The target is a winged helix-turn-helix domain-containing protein from Cyanophyceae: MTYIKIITPTPGLNTKERVLQIIENRETGITIKEMSQKVNRPVSMLQICLKQLISAKKVRARKSKVSNNLIYYPRTN

The starting binder is an antibody Fv: VH: QVQLQESGPGLVKPSETLSLTCTVSGGSISNQELSWVRQPPGKGLEWIGYIFNSGTTNYNPSLKSRLTISVDMSKSQFSLTLSSATAADTAVYYCAREDSPTLSDGFAYWGQGTLVTVSS VL: DIVMTQSPLSLPVTPGEPASISCRSSQSLLFIDGDNLLAWYLQKPGQSPQLLIYLASDRFSGVPDRFSGSGSGTDFTLKISRVEAEDVGVYYCMQALQAPHTFGQGTRLEIK

Computed backbone of the complex, before any changes:
């Protein structure tokens, strides 16, 4: 009955809002791999959402001290 | 309030191992960059290295061959050893910690510092 | 290693007057998320360093608003709008972009 359509490179408002909510509830940070397990959308779309959220100053990023992967955090300022 | 306190011998003989411990109180040491910084008398600050969580370390290349940083999570302590000490290792040694958890861009908390003299 | 260069190295000031300290890095400190990973510390006589500014321009908790940081990329400035006697000490910039983290050589601020 329910059909899930892969979202195009321009993410919808609901997807970006979901990404931000997940990040805001995860003070210890989240990787894009972990995000992809929580949001059923292509990684390319999640990357676009994250770039938009960084540009809007809602999200910050740092390299992991362990793996050099990017970890995304809420901006608290 | 997070507090850091260095402890260890203030005098070390040349060629022996310099060993210090930092005790962290009033806050977690998990998900924190736990760092050592030193300052030779009358001179500037030199970053020594850090340990993150229970085992990821990063050392100043100038010291790496002689340096070990370790952590004891159960005691909320982390330690520094620097083998083959020379007079050039005479300095005030500070332990330092970032302001947690998402702001890792400066050392918000410092111990009071302890002078270690390497002399015969 | 990223080299951090401060100027001036000695800064005598009259109380109540402004002060300005420059810090330059051998590489850009701008990270992918738009933050400049540059911190400023004050070491008062006989004390441990204390954090003043992080992310180039953000004041740490409890730091008076007469302290301000600015700059981007490789060129950074710490300003004190009106110097007070308690501001005496050595000021250090530090890059937090990559290990080994490195400090400037320090600027000694004195009351003349």
């Amino acid at each position: 009955m329910t059909y899930i359509k892969i979202i195009t490179p321009t993410p919808g408002l609901n997807t970006k809002e979901r990404v931000l909510q997940i990040i805001e509830n995860r003070e210890t940070g989240i990787t894009i791999k972990e995000m992809s397990q929580k949001v059923n959308r292509p990684v390319s779309m999640l990357q676009i959402c994250l770039k938009q959220l960084i540009s809007a100053k809602k999200v910050r990023a740092r390299k992991s001290k362990v793996s050099n992967n990017l970890i995304y955090y809420p901006r608290t300022n | 309030q997070v507090q850091l306190q260095e402890s260890g011998p203030g005098l070390v003989k040349p060629s022996e191992t310099l060993s210090l411990t930092c005790t962290v109180s009033g806050g977690s040491i998990s998900n924190q960059e736990l760092s050592w910084v030193r300052q030779p008398p009358g001179k500037g600050l030199e970053w020594i290295g850090y340990i993150f969580n229970s085992g990821t370390t990063n050392y100043n290349p100038s010291l790496k061959s002689r340096l070990t940083i370790s952590v004891d999570m159960s005691k909320s302590q982390f330690s520094l050893t620097l083998s083959s000490a020379t007079a050039a290792d005479t300095a005030v040694y500070y332990c330092a910690r970032e302001d947690s958890p998402t702001l890792s861009d400066g050392f918000a908390y410092w111990g009071q510092g302890t002078l270690v003299t390497v002399s015969s | 290693d990223i080299v951090m260069t401060q100027s001036p190295l000695s800064l005598p000031v009259t109380p109540g007057e402004p002060a300005s300290i420059s810090c330059r890095s051998s590489q850009s400190l701008l990270f992918i998320d738009g933050d400049n990973l540059l911190a400023w510390y004050l070491q008062k006589p006989g004390q441990s360093p204390q954090l003043l500014i992080y992310l180039a321009s953000d004041r740490f908790s409890g730091v008076p608003d007469r302290f301000s940081g600015s700059g981007s990329g490789t060129d950074f400035t710490l300003k004190i709008s009106r110097v007070e006697a308690e501001d005496v000490g050595v000021y250090y910039c530090m890059q937090a972009l990559q290990a080994p983290h490195t400090f400037g050589q320090g600027t000694r601020l004195e009351i003349k």

The site centers on target strand residues Arg60, Ala61, Arg62, Lys63 and Leu70, with nearby loop residues including Lys65, Val66 and Arg75, and Ile54 in a helix. It is largely basic, with nonpolar spots between the charges. At the start, light CDR-L1 faces the arginines and Leu70, while the heavy chain reaches Lys65, Val66, Arg62 and Tyr73. Numbering runs sequentially along each chain. Every structure and binding outcome here is a prediction, with no measured affinity behind it.

The first variant is light D35T, and predicted affinity falls sharply. Light Asp35, in CDR-L1, forms salt bridges with target Arg62 and Arg75. Threonine is similar in size but neutral, and the model can no longer place the antibody reliably, which suggests that the charge matters.

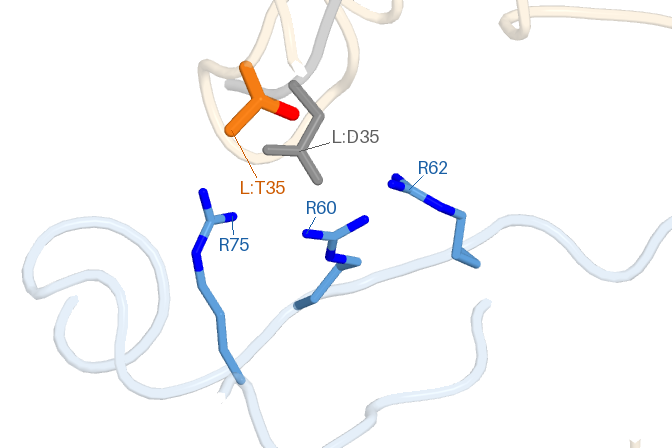
Light D35T beside target Arg60, Arg62 and Arg75, with the old side chain gray, the new one orange and target residues blue. These views use one predicted model apiece and draw its polar contacts as dashes; the discussion ignores those that don't recur across predictions.

With light F31R and D35Y, the antibody is far less likely to bind, by the model. Light Phe31, also in CDR-L1, lies against target Ala61, Arg62, Lys63 and Leu70. The variant has no dependable bound structure. It brings positive charge to a basic surface and removes the Asp35 carboxylate, and either could be responsible.

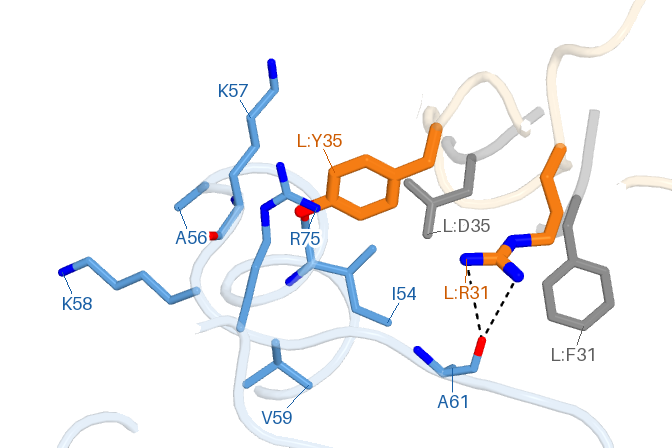
Light F31R and D35Y with nearby target residues, including Ile54, Lys57, Ala61 and Arg75.

Heavy D105Y with light D33P sends computed binding far down. Heavy Asp105, in CDR-H3, pairs with target Arg62. Light Asp33, in CDR-L1, pairs with Arg62 and Arg75, rests on Arg60, hydrogen bonds to the Ala61 backbone and uses its own backbone to bond with Arg75. Both acids are gone, proline may distort the loop, and no clear binding mode remains. The edits' shares cannot be separated.

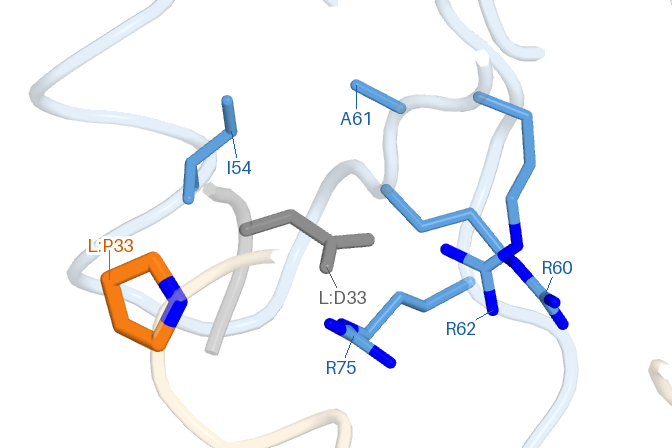
Light D33P laid onto the earlier pose, near target Ile54, Arg60, Ala61, Arg62 and Arg75.

Next come heavy L34W and light H101Y, and predicted affinity rises. Heavy position 34, in CDR-H1, makes no lasting target contact with either side chain. In CDR-L3, light Tyr101 hydrogen bonds to target Lys65, which the shorter histidine does not engage. Heavy Leu103 also settles against target Arg60 and Tyr73. Either edit could contribute, and both enter the running best.

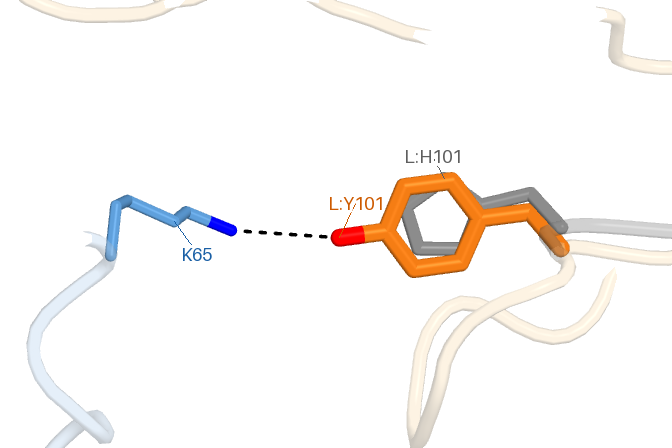
Light H101Y beside target Lys65.

Light D33E with D35N makes binding much less likely, by the model. The aspartates' salt bridges to target Arg62 and Arg75 give way to an uncertain placement. Glutamate keeps the charge but lengthens the side chain, while asparagine keeps the shape but drops the charge. Reach, charge or both may be the problem.

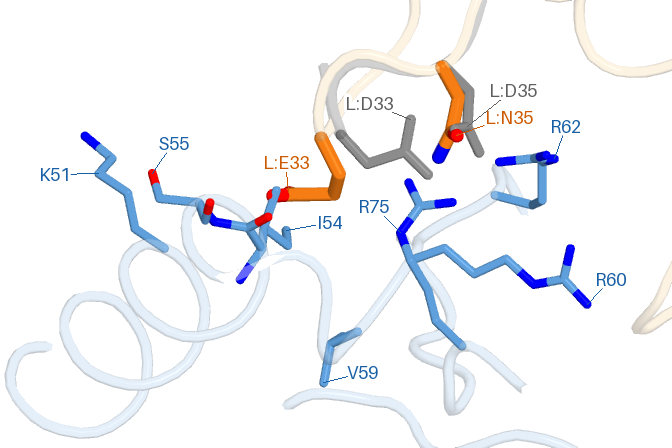
Light D33E and D35N laid onto the earlier pose, near target residues including Arg60, Arg62 and Arg75.

Computed binding goes up with heavy T102R and light L37F. In CDR-H3, heavy Thr102 by now has no consistent contact, and the arginine only grazes target Arg60. In CDR-L1, light Phe37 rests on target Arg62 as the leucine did, perhaps offering a better face for the flat guanidinium group. The heavy Leu103 backbone gains a hydrogen bond to Arg62. Meanwhile heavy Asp105 and light Phe31 lose contact with that arginine, and light Asp33 loses its packing against Ala61. The pair is carried forward, with neither edit isolated.

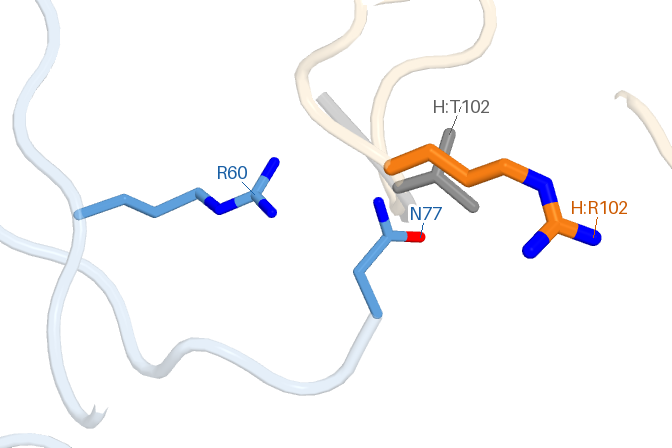
Heavy T102R near target Arg60 and Asn77.

Heavy G106A raises predicted affinity and joins the running best. Neither residue makes steady contact with the target, so contacts do not explain the gain. Alanine restricts the backbone more than glycine and may steady CDR-H3.

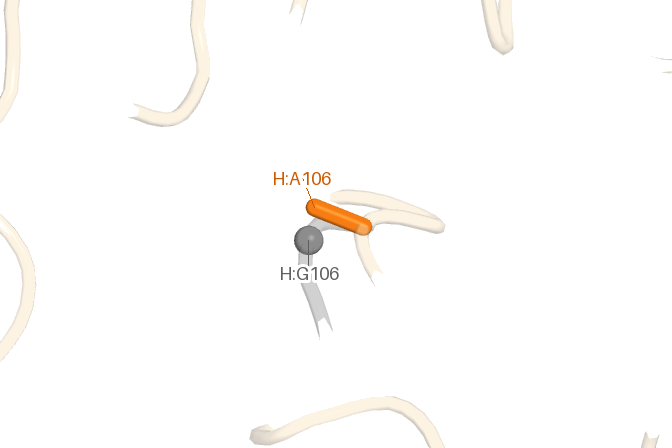
Heavy G106A, with no target residue close enough to draw.

For light L55W, computed binding goes down steeply. Light Leu55, in CDR-L2, brushes target Arg60 and Arg62. Tryptophan sits more fully against Arg60, but light Phe31 loses its contact with target Leu70. The bulky ring may shift the antibody enough to spoil that fit.

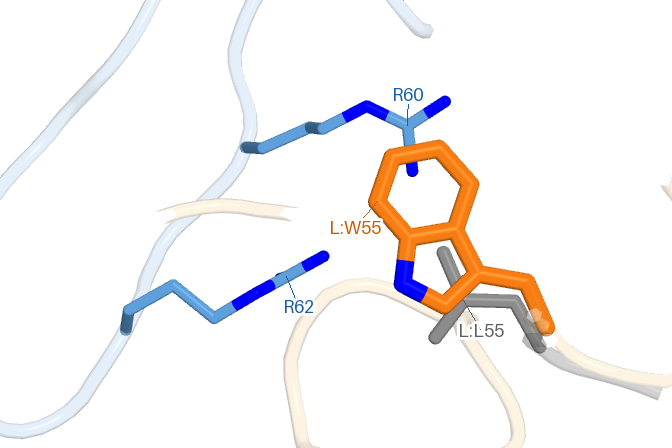
Light L55W beside target Arg60 and Arg62.

Light Y101S leaves predicted affinity about the same, and the running best keeps tyrosine. Serine loses the hydrogen bond to target Lys65, so that bond appears dispensable here. This weakens it as an explanation for the earlier gain from heavy L34W and light H101Y.

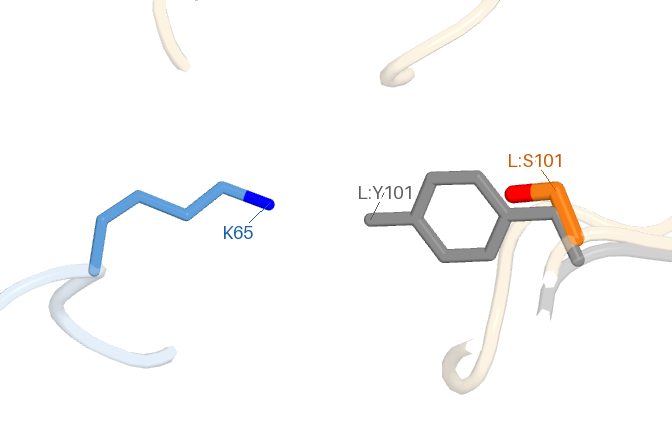
Light Y101S beside target Lys65.

The light F31V variant is far less likely to bind, by the model. In the running best, light Phe31 covers target Ala61, Leu70 and, once again, Arg62. With valine the model finds no convincing arrangement. A short, branched side chain probably cannot span that patch.

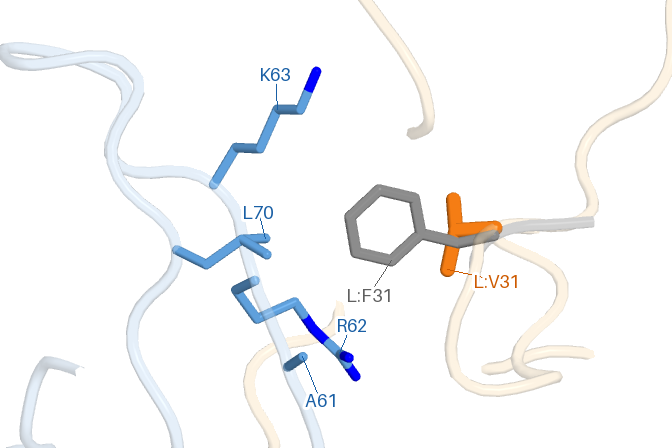
Light F31V facing target Ala61, Arg62, Lys63 and Leu70.

Predicted affinity falls with heavy L103V and light L55V. The backbone hydrogen bond from heavy position 103 to target Arg62 disappears, and light Val55 skims Arg62 but no longer Arg60. Heavy Pro101 gains contact with target Tyr73, which hints at a shift in CDR-H3. The lost bond is a plausible cause, though both edits may play a part.

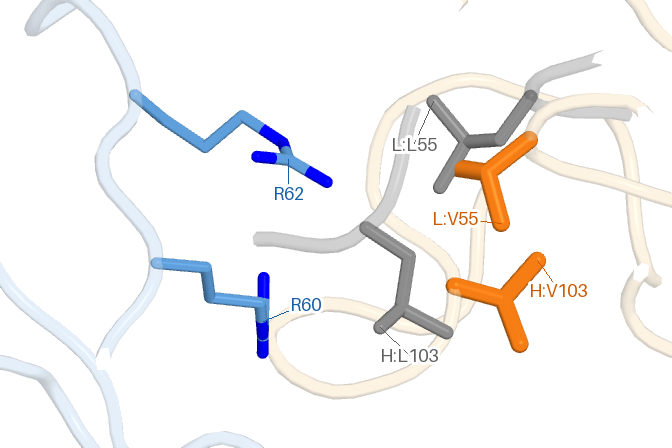
Heavy L103V and light L55V near target Arg60 and Arg62.

Light F31L brings computed binding down by a large margin. Leucine makes only glancing contact with target Ala61, Arg62, Lys63 and Leu70. Heavy Phe52 also comes away from target Val66, and light Ile32 from Leu70. Taken with valine, this suggests that the position needs a broad aromatic ring as well as hydrophobicity.

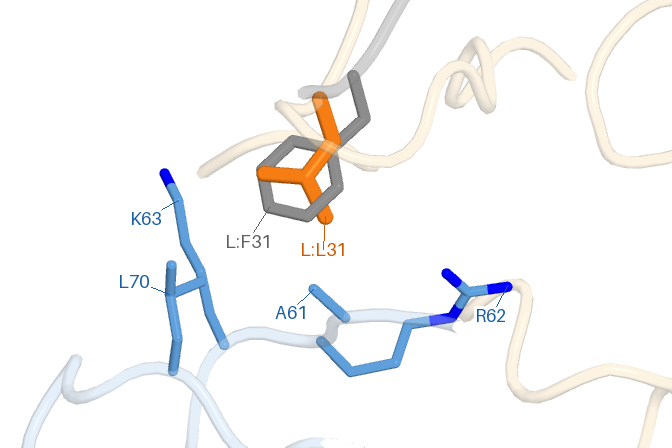
Light F31L facing target Ala61, Arg62, Lys63 and Leu70.

With light I32Q, binding is less likely, by the model. Both side chains at this CDR-L1 position lie against target Leu70. The contact survives, but a polar amide is presumably a poorer partner for leucine than isoleucine is.

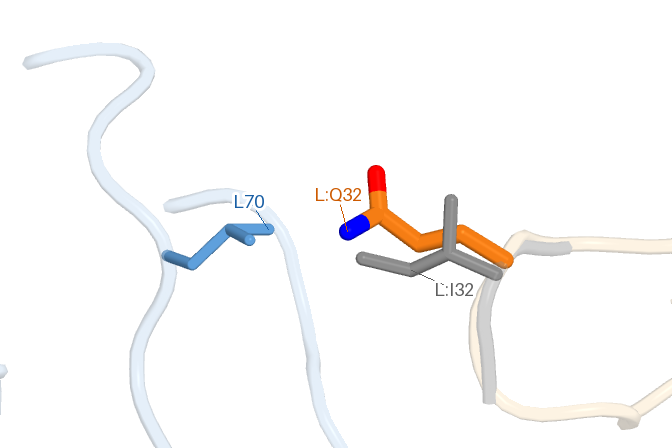
Light I32Q beside target Leu70.

Heavy Y50I causes a large fall in predicted affinity. Heavy Tyr50, in CDR-H2, touches target Lys65 only lightly, and isoleucine does not hold that contact. The light Tyr101 hydrogen bond to Lys65 also goes, but serine showed that bond to be expendable. These losses hardly account for the drop, and the ring may help shape the surface around the lysine.

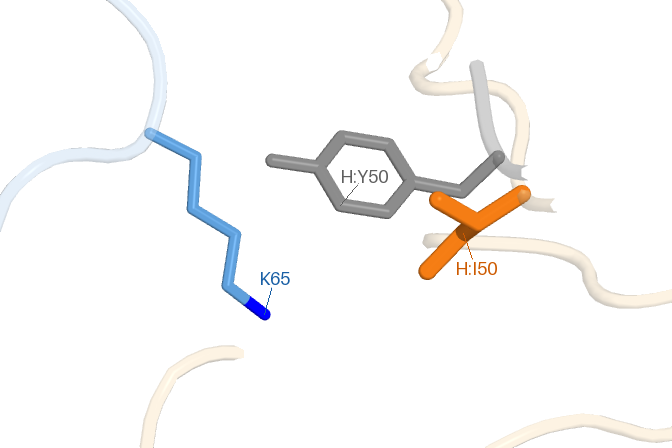
Heavy Y50I near target Lys65.

Computed binding goes far down with light D35K. In the running best, light Asp35 forms salt bridges with target Arg60, Arg62 and Arg75. Lysine would put a like charge among them, and the model cannot settle on a complex. Every replacement tried here removes the negative charge, and each such variant fares much worse in prediction.

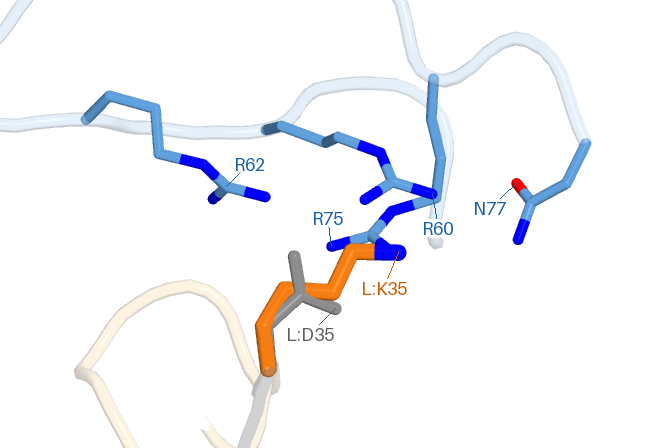
Light D35K laid onto the earlier pose, near target Arg60, Arg62, Arg75 and Asn77.

The best design overall carries heavy L34W, T102R and G106A with light L37F and H101Y: VH: QVQLQESGPGLVKPSETLSLTCTVSGGSISNQEWSWVRQPPGKGLEWIGYIFNSGTTNYNPSLKSRLTISVDMSKSQFSLTLSSATAADTAVYYCAREDSPRLSDAFAYWGQGTLVTVSS VL: DIVMTQSPLSLPVTPGEPASISCRSSQSLLFIDGDNFLAWYLQKPGQSPQLLIYLASDRFSGVPDRFSGSGSGTDFTLKISRVEAEDVGVYYCMQALQAPYTFGQGTRLEIK

Its predicted affinity is far above that of the start, although the modelled interface is only moderately confident.

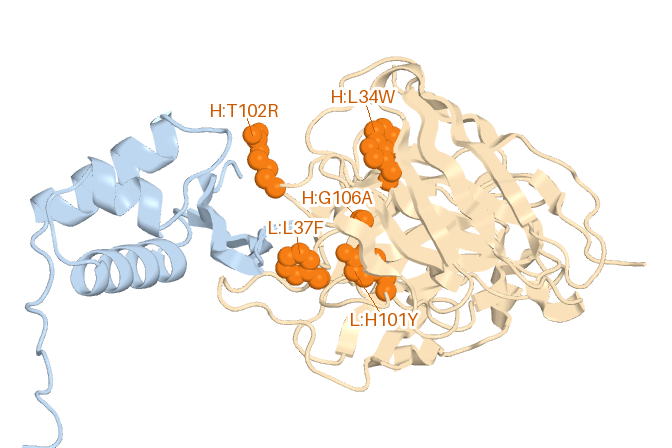
The final complex, with the target pale blue, the binder pale orange and side chains that differ from the start as orange spheres.

The predictions favor a binder that meets this site with acidic and aromatic residues in CDR-L1. Light Asp35 supplies negative charge among target Arg60, Arg62 and Arg75. Light Asp33 adds salt bridges and hydrogen bonds, though it was never changed alone. Light position 31 wants phenylalanine over target Ala61, Arg62 and Leu70, and position 32 prefers a nonpolar partner for Leu70. Light Phe37 and the heavy Leu103 backbone also hold Arg62.

Around target Lys65, the favored design has salt bridges from heavy Glu33 and Asp105, heavy Phe52 against Lys65 and Val66, and Tyr50 kept nearby. Light position 101 tolerates serine as well as tyrosine, and heavy position 106 prefers alanine to glycine. The predictions argue against neutral or positive residues at light 35, aliphatic substitutes for light Phe31 or heavy Tyr50, a polar side chain at light 32, and tryptophan's bulk at light 55.